# Designing a minibinder against CbiX

The target is CbiX, a cobalamin (vitamin B12) biosynthesis protein from Clostridia. The sequence used here may represent just one domain.

Target sequence: MEKGLLIIAHGSRVEETKEVVEKVAEKIRVLGHYKDVKTAFMEFNDPAISTAIEYFVKEGIFEITAVPMFLFEGIHIREDIPQIFEKEKEKYPEDSVKIL

Starting 93-residue minibinder: NKVSELDILRGEDLIKMIESFIKEIKKIPKNKEVNITLPIKLNAGAPGFRGKLNFEGKLTKKSVKKIVKELKKLKKKLKKYLKKAKKEYKAQQ

Co-folded model of the target and the binder:
């Protein structure tokens, strides 16, 4: 299978946010549905989307599905949507809100 | 179901992702063969939004322009859906 998955995140000045995205990518990678899984960031972090696509091509992976990852634990979630966060916690009483 | 503020923020983030993809696809060195799929799904009321970009072929100046045109169409459809969702959200509160 020559398929790659590209996970696209917003990016953050908070380095721990990038680490969360990369941990999710690793969990998906070990499932074995893709030859490789890469992350890319819209801003603040490396690599950019174009760079990640170039890495796939360099590895001989030419079939790429790109998907977004939404993070709630970033600064935007805590600062911008506290009321929404409380409502979503009520719908999902366990710790499932980090990626929506 | 009801439209949440989070549904709206997800839609706005998807629009930003499409815009970022438009900017980035122009940066890829030309003459690369690729098969790229970018599925877009958003549930912000009924019916939900579904769309995608699918491109298979060589990245050239011409094909990149085609990809950008399709991404702009997808963005326009998503913006229209999201505008409707925002109206529904306001009507709920």
């Amino acid at each position: 299978m020559e398929k790659g998955l590209l996970i696209i995140a917003h990016g953050s000045r908070v380095e721990e946010t990038k680490e969360v995205v990369e941990k999710v990518a690793e969990k998906i990678r070990v499932l074995g549905h893709y030859k490789d899984v890469k992350t890319a960031f819209m801003e603040f972090n490396d690599p950019a989307i174009s760079t990640a696509i170039e890495y796939f091509v360099k590895e001989g992976i030419f079939e790429i599905t790109a998907v977004p990852m939404f993070l709630f634990e970033g600064i935007h979630i805590r600062e911008d949507i506290p009321q929404i966060f409380e409502k979503e916690k009520e719908k999902y009483p366990e710790d499932s809100v980090k990626i929506l | 179901n009801k439209v949440s503020e989070l549904d709206i923020l997800r839609g706005e983030d998807l629009i930003k992702m499409i815009e970022s993809f438009i900017k980035e696809i122009k940066k890829i060195p030309k003459n690369k063969e690729v098969n790229i799929t970018l599925p877009i799904k958003l549930n912000a009321g009924a019916p939900g939004f579904r769309g995608k970009l699918n491109f298979e072929g060589k990245l050239t100046k011409k094909s990149v322009k085609k990809i950008v045109k399709e991404l702009k169409k997808l963005k326009k459809k998503l913006k229209k859906y999201l505008k409707k969702a925002k109206k529904e959200y306001k009507a709920q509160q």

The site includes a largely hydrophobic patch around the target's Ile8, Met42, Ile49, Pro68 and Phe70, which the binder's first helix covers. Alongside it, the binder's first strand pairs with the target's backbone from Phe62 to Ala66.

All structures here are predicted, and every binding outcome is computed from them rather than measured. Each step edits the best design so far and is compared with it.

## Step 1: E24D

With E24D, predicted binding is much weaker. Glu24, in the binder's first helix, hydrogen-bonds to the backbone of target Ile49 and Ser50, and also to the Ser50 side chain. The shorter aspartate keeps the backbone bonds but loses the side-chain bond, and the pose shifts. Reach seems to matter as well as charge, and Glu24 stays.

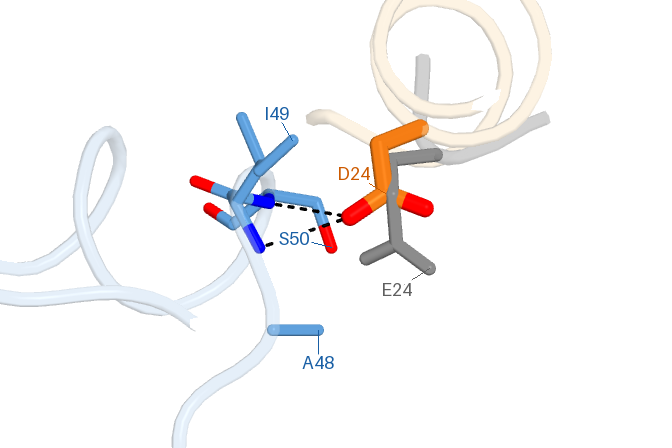
E24D beside Ala48, Ile49 and Ser50, with the old side chain gray, the new one orange and target residues blue. Each close-up shows one of several predicted models, with close polar atoms joined by dashes; the discussion ignores those that don't recur across predictions.

## Step 2: L6E

The L6E design is predicted to bind more tightly and becomes the best design so far. Leu6, early in the binder's helix, rests on target Phe72, whereas glutamate has no lasting partner. The pose shifts, and binder Lys16 now meets target His10. The benefit may come from that repositioning.

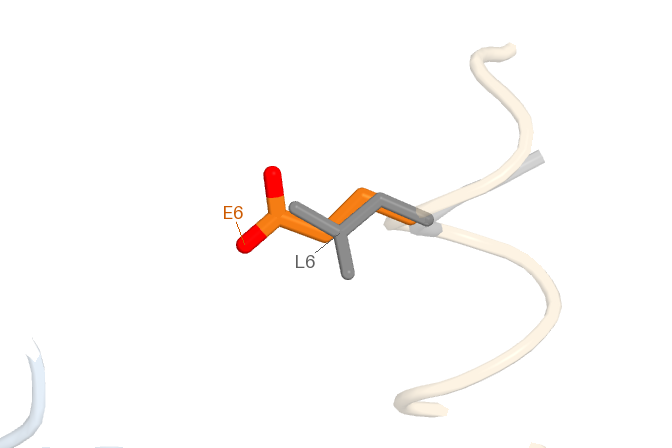
L6E, with the old binder overlaid on the new pose and no target residue near enough to draw.

## Step 3: E24M and P39F

Together, E24M and P39F underperform badly in silico and are dropped. Methionine touches target Ile49, Ser50 and Ile53 but gives up all of Glu24's hydrogen bonds. On the binder's first strand, Phe39 adds contacts with target Phe85 and Glu88 and a backbone bond to Ala66, while the helix loses contact with target Met42. The missing Glu24 bonds are a plausible cause, though either edit could contribute.

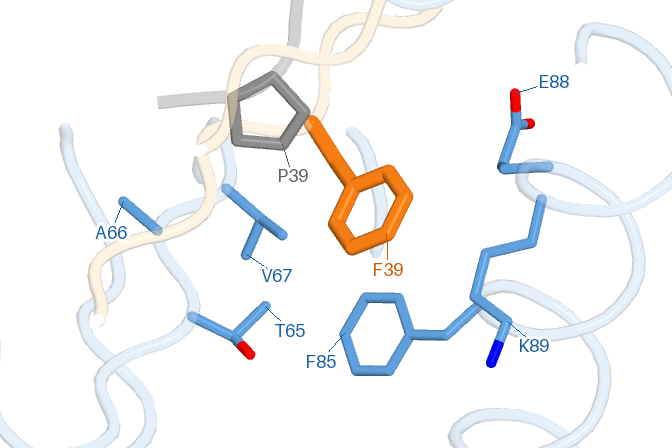
P39F with target Thr65, Ala66, Val67, Phe85 and Glu88.

## Step 4: M17F and L38I

For M17F with L38I, the predicted effect is negative. In the binder's helix, Phe17 keeps methionine's contacts with target Ile8, Met42 and Pro68 and adds Val67. On the strand, Ile38 only grazes target Ala66, which leucine sat against. A rigid ring or a differently branched side chain may fit less well, and neither is kept.

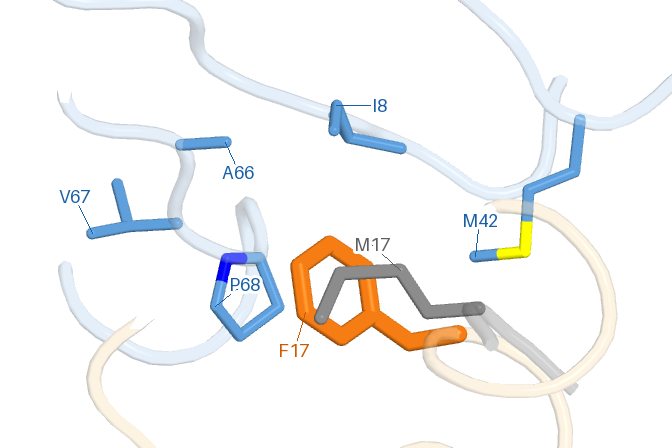
M17F among target Ile8, Met42, Val67 and Pro68.

## Step 5: K41P

K41P makes predicted binding far weaker and is discarded. Lys41, in the binder's first strand, only brushes target Lys87 and Tyr92, while proline contacts Glu88. That swap hardly explains the drop. Proline restricts the backbone and lacks an amide hydrogen, so it may disturb the strand.

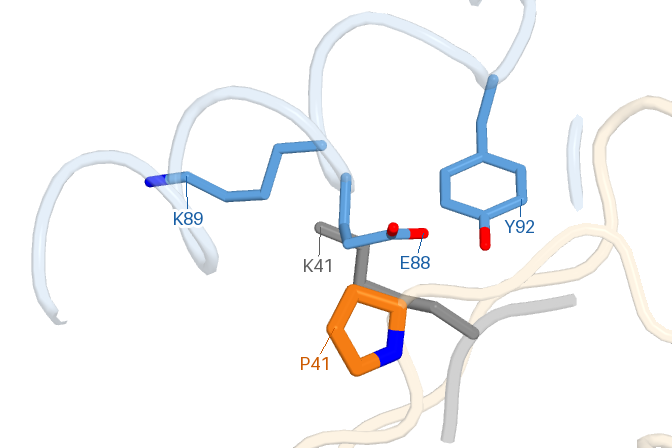
K41P near target Glu88, Lys89 and Tyr92, with the old binder overlaid on the new pose.

## Step 6: V34W and N54F

The design with V34W and N54F is predicted to bind much more weakly. Both binder strand positions originally have little contact. Trp34 now lies against target Ile53, Val57 and Phe62, while Phe54 meets Tyr92 and Pro93 and forms backbone bonds with Val97 and Lys98.

However, the pose shifts, and binder Met17, Phe21 and Glu24 each lose an interaction. The added bulk may pull the helix out of place. Both edits are dropped.

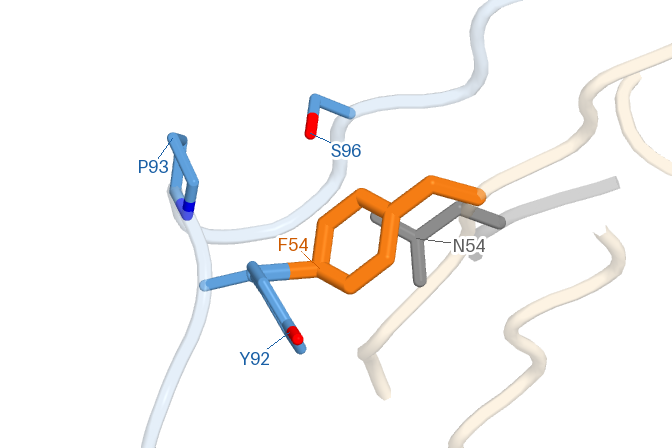
N54F near target Tyr92, Pro93 and Ser96, with the old binder overlaid on the new pose.

## Step 7: L14E and N43L

Combining L14E and N43L has a strongly negative predicted effect, so neither stays. Leu14, in the binder's helix, covers target Pro68 and Phe70. Glutamate keeps only Phe70, and binder Glu24 loses its bond to target Ile49. Loop position 43 has no stable contact before or after. A charge on the hydrophobic patch is the likelier culprit, though it is not tested alone.

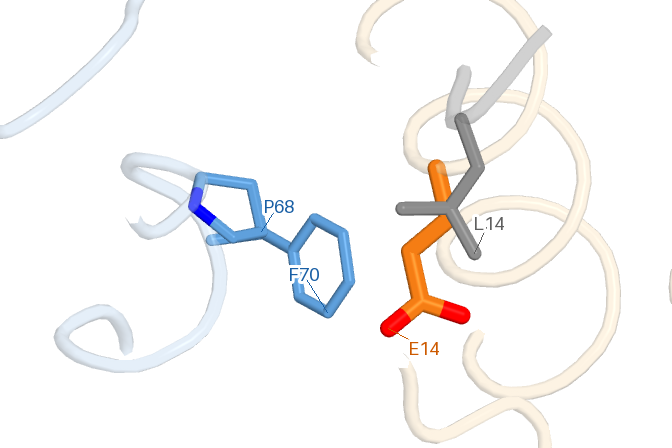
L14E beside target Pro68 and Phe70.

## Step 8: F21M and I36L

F21M plus I36L leaves predicted binding about the same. In the binder's helix, Met21 keeps phenylalanine's contact with target Ile49 but loses Ile8. On the strand, Leu36 settles against target Ile64, which isoleucine only skimmed. These hydrophobic swaps may each be harmless or may cancel out, and they are not adopted.

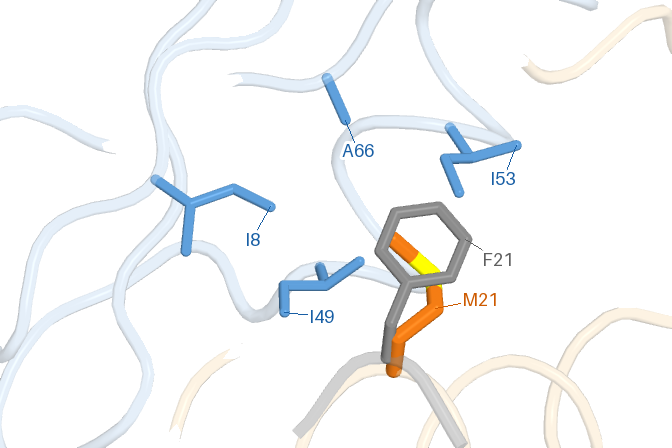
F21M with target Ile8, Ile49, Ile53 and Ala66.

## Step 9: E24D

Tried on the design carrying Glu6, E24D underperforms by a wide margin in silico. As in step 1, aspartate keeps the bonds to the target backbone, misses the Ser50 side chain and shifts the pose. This supports the need for glutamate's length, and Glu24 remains.

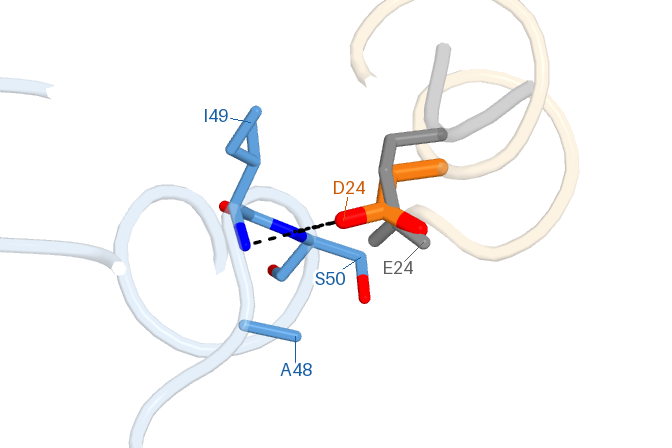
E24D next to target Ala48, Ile49 and Ser50.

## Step 10: M17F and K41E

Predicted binding is weaker with M17F and K41E, and both are dropped. Binder Phe17 leaves target Ile8 and reaches Ala9, His10 and Phe70, while Glu41 makes only a glancing contact with target Leu100. The pose shifts, and binder Glu24 loses both bonds to the target backbone. Both designs with Phe17 fall behind, which casts suspicion on the ring without isolating it.

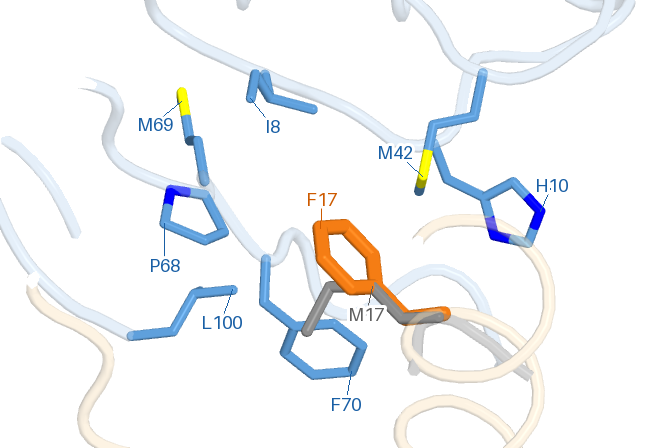
M17F among target Ile8, His10, Met42, Pro68 and Phe70, with the old binder overlaid on the new pose.

## Step 11: R10Y

The predicted effect of R10Y is roughly neutral. Arginine and tyrosine at this binder helix position both lie against target Phe70, and tyrosine also reaches Lys91. Elsewhere, binder Arg50 gains a salt bridge to target Glu94, while binder Lys16 leaves target His10. Either side chain seems able to cover Phe70, and Arg10 stays.

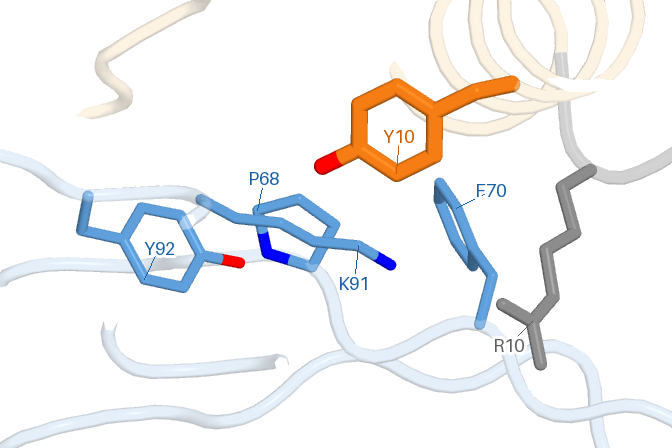
R10Y with target Pro68, Phe70, Lys91 and Tyr92.

## Step 12: E6S and K32I

With E6S and K32I, the design outperforms in silico and becomes the best design so far. Binder position 6 has no lasting contact as either residue. Position 32, in the binder's first strand, touches target Val57 before and after. The contacts alone do not explain the gain, but isoleucine plausibly suits a hydrophobic valine better than charged, flexible lysine does.

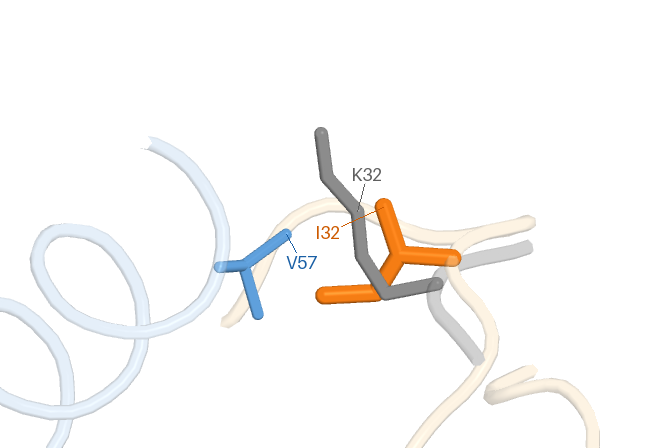
K32I beside target Val57.

## Step 13: S6E and K52E

S6E with K52E is predicted to bind about as tightly, and the pair is not kept. Neither position 6 nor position 52, in the binder's second strand, engages the target steadily before or after. Restoring Glu6 at no apparent cost points toward Ile32 as the source of step 12's gain, unless K52E is compensating.

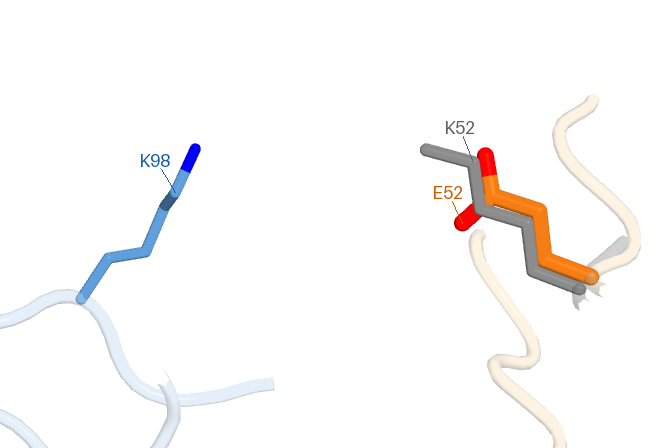
K52E near target Lys98.

## Step 14: P39I

P39I has a negative predicted effect. Like proline, isoleucine at this binder strand position touches target Thr65, and its amide hydrogen permits a new backbone bond with Ala66. Yet the binder adopts a different pose. Phe39 made that bond in step 3 and its design also fell behind, so proline may help preserve a favorable arrangement. Pro39 stays.

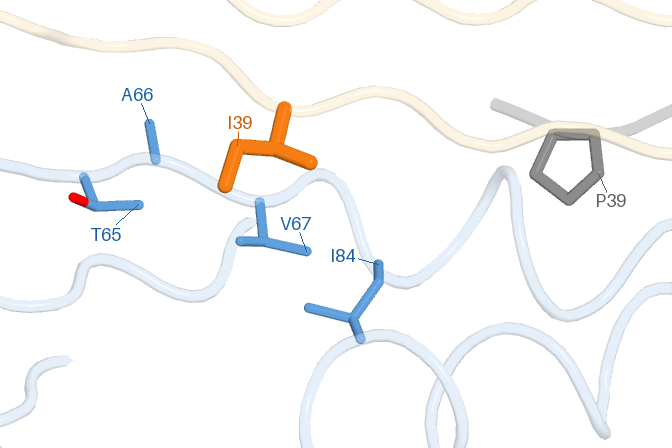
P39I with target Thr65, Ala66, Val67 and Ile84, with the old binder overlaid on the new pose.

## Step 15: K52E

On its own, K52E leaves predicted binding essentially unchanged and is not adopted. Neither lysine nor glutamate at this binder position holds a target contact. Compensation in step 13 therefore looks unlikely, strengthening the case for Ile32.

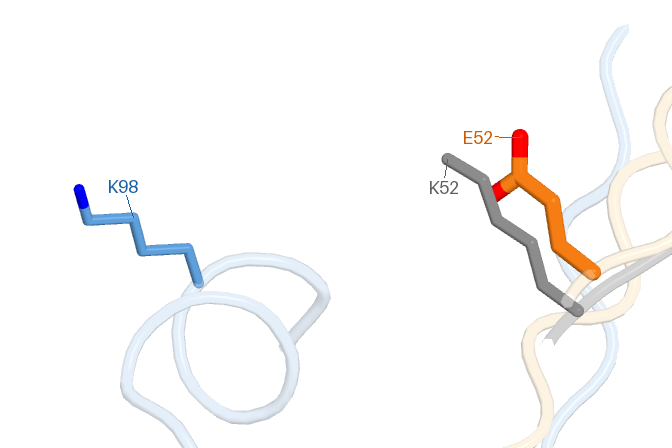
K52E with target Lys98 nearby.

## Step 16: K41Q

K41Q performs about equally in silico, so Lys41 stays. The binder's lysine only grazes target Asp95, and glutamine has no stable partner. The charge appears dispensable, consistent with proline's effect in step 5 arising from the backbone.

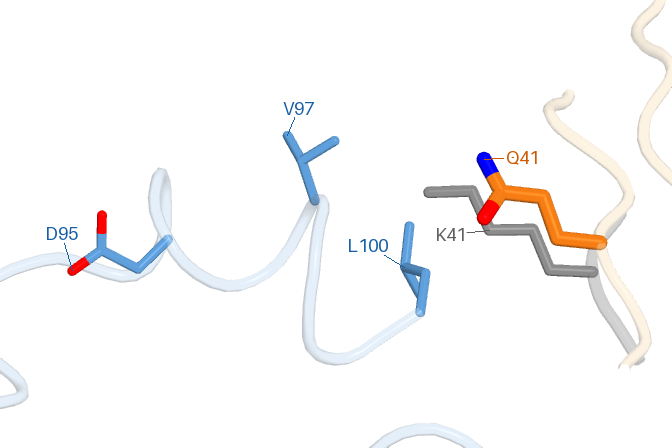
K41Q near target Asp95, Val97 and Leu100.

## The final design

The best design overall comes from step 12. It differs from the start by L6S and K32I and is predicted to bind much more tightly, with a confidently modelled interface.

Final sequence: NKVSESDILRGEDLIKMIESFIKEIKKIPKNIEVNITLPIKLNAGAPGFRGKLNFEGKLTKKSVKKIVKELKKLKKKLKKYLKKAKKEYKAQQ

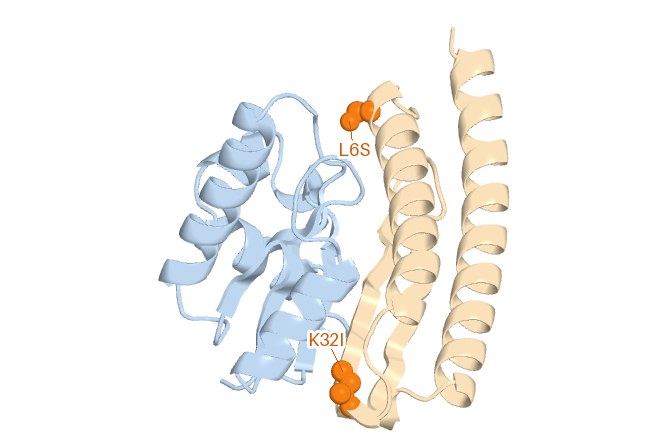
The final complex, with the target pale blue, the binder pale orange and the changed side chains, L6S and K32I, as orange spheres.

## What this target wants

The predictions favor a binder helix with hydrophobic side chains at positions 14, 17 and 21, covering the target's Ile8, Met42, Ile49, Pro68 and Phe70. At one end of this patch, binder Asp13 hydrogen-bonds to target His10. At the other, binder Glu24 bonds to target Ile49 and Ser50, and aspartate appears too short to replace it.

Along the binder's strand, the favored design pairs the backbones of Asn35 and Thr37 with the target, keeps Leu38 and Pro39, and places hydrophobic Ile32 against target Val57. Binder position 6 does better with glutamate than with leucine, and serine serves about as well. Positions 10, 41 and 52 allow some variation.

The predictions argue against replacing Glu24 or Pro39, or putting proline at 41. Evidence from paired edits also cautions against a charge at 14, phenylalanine at 17, and large aromatics at both 34 and 54. Extra contacts often fail to improve predicted binding when the existing ones are disturbed.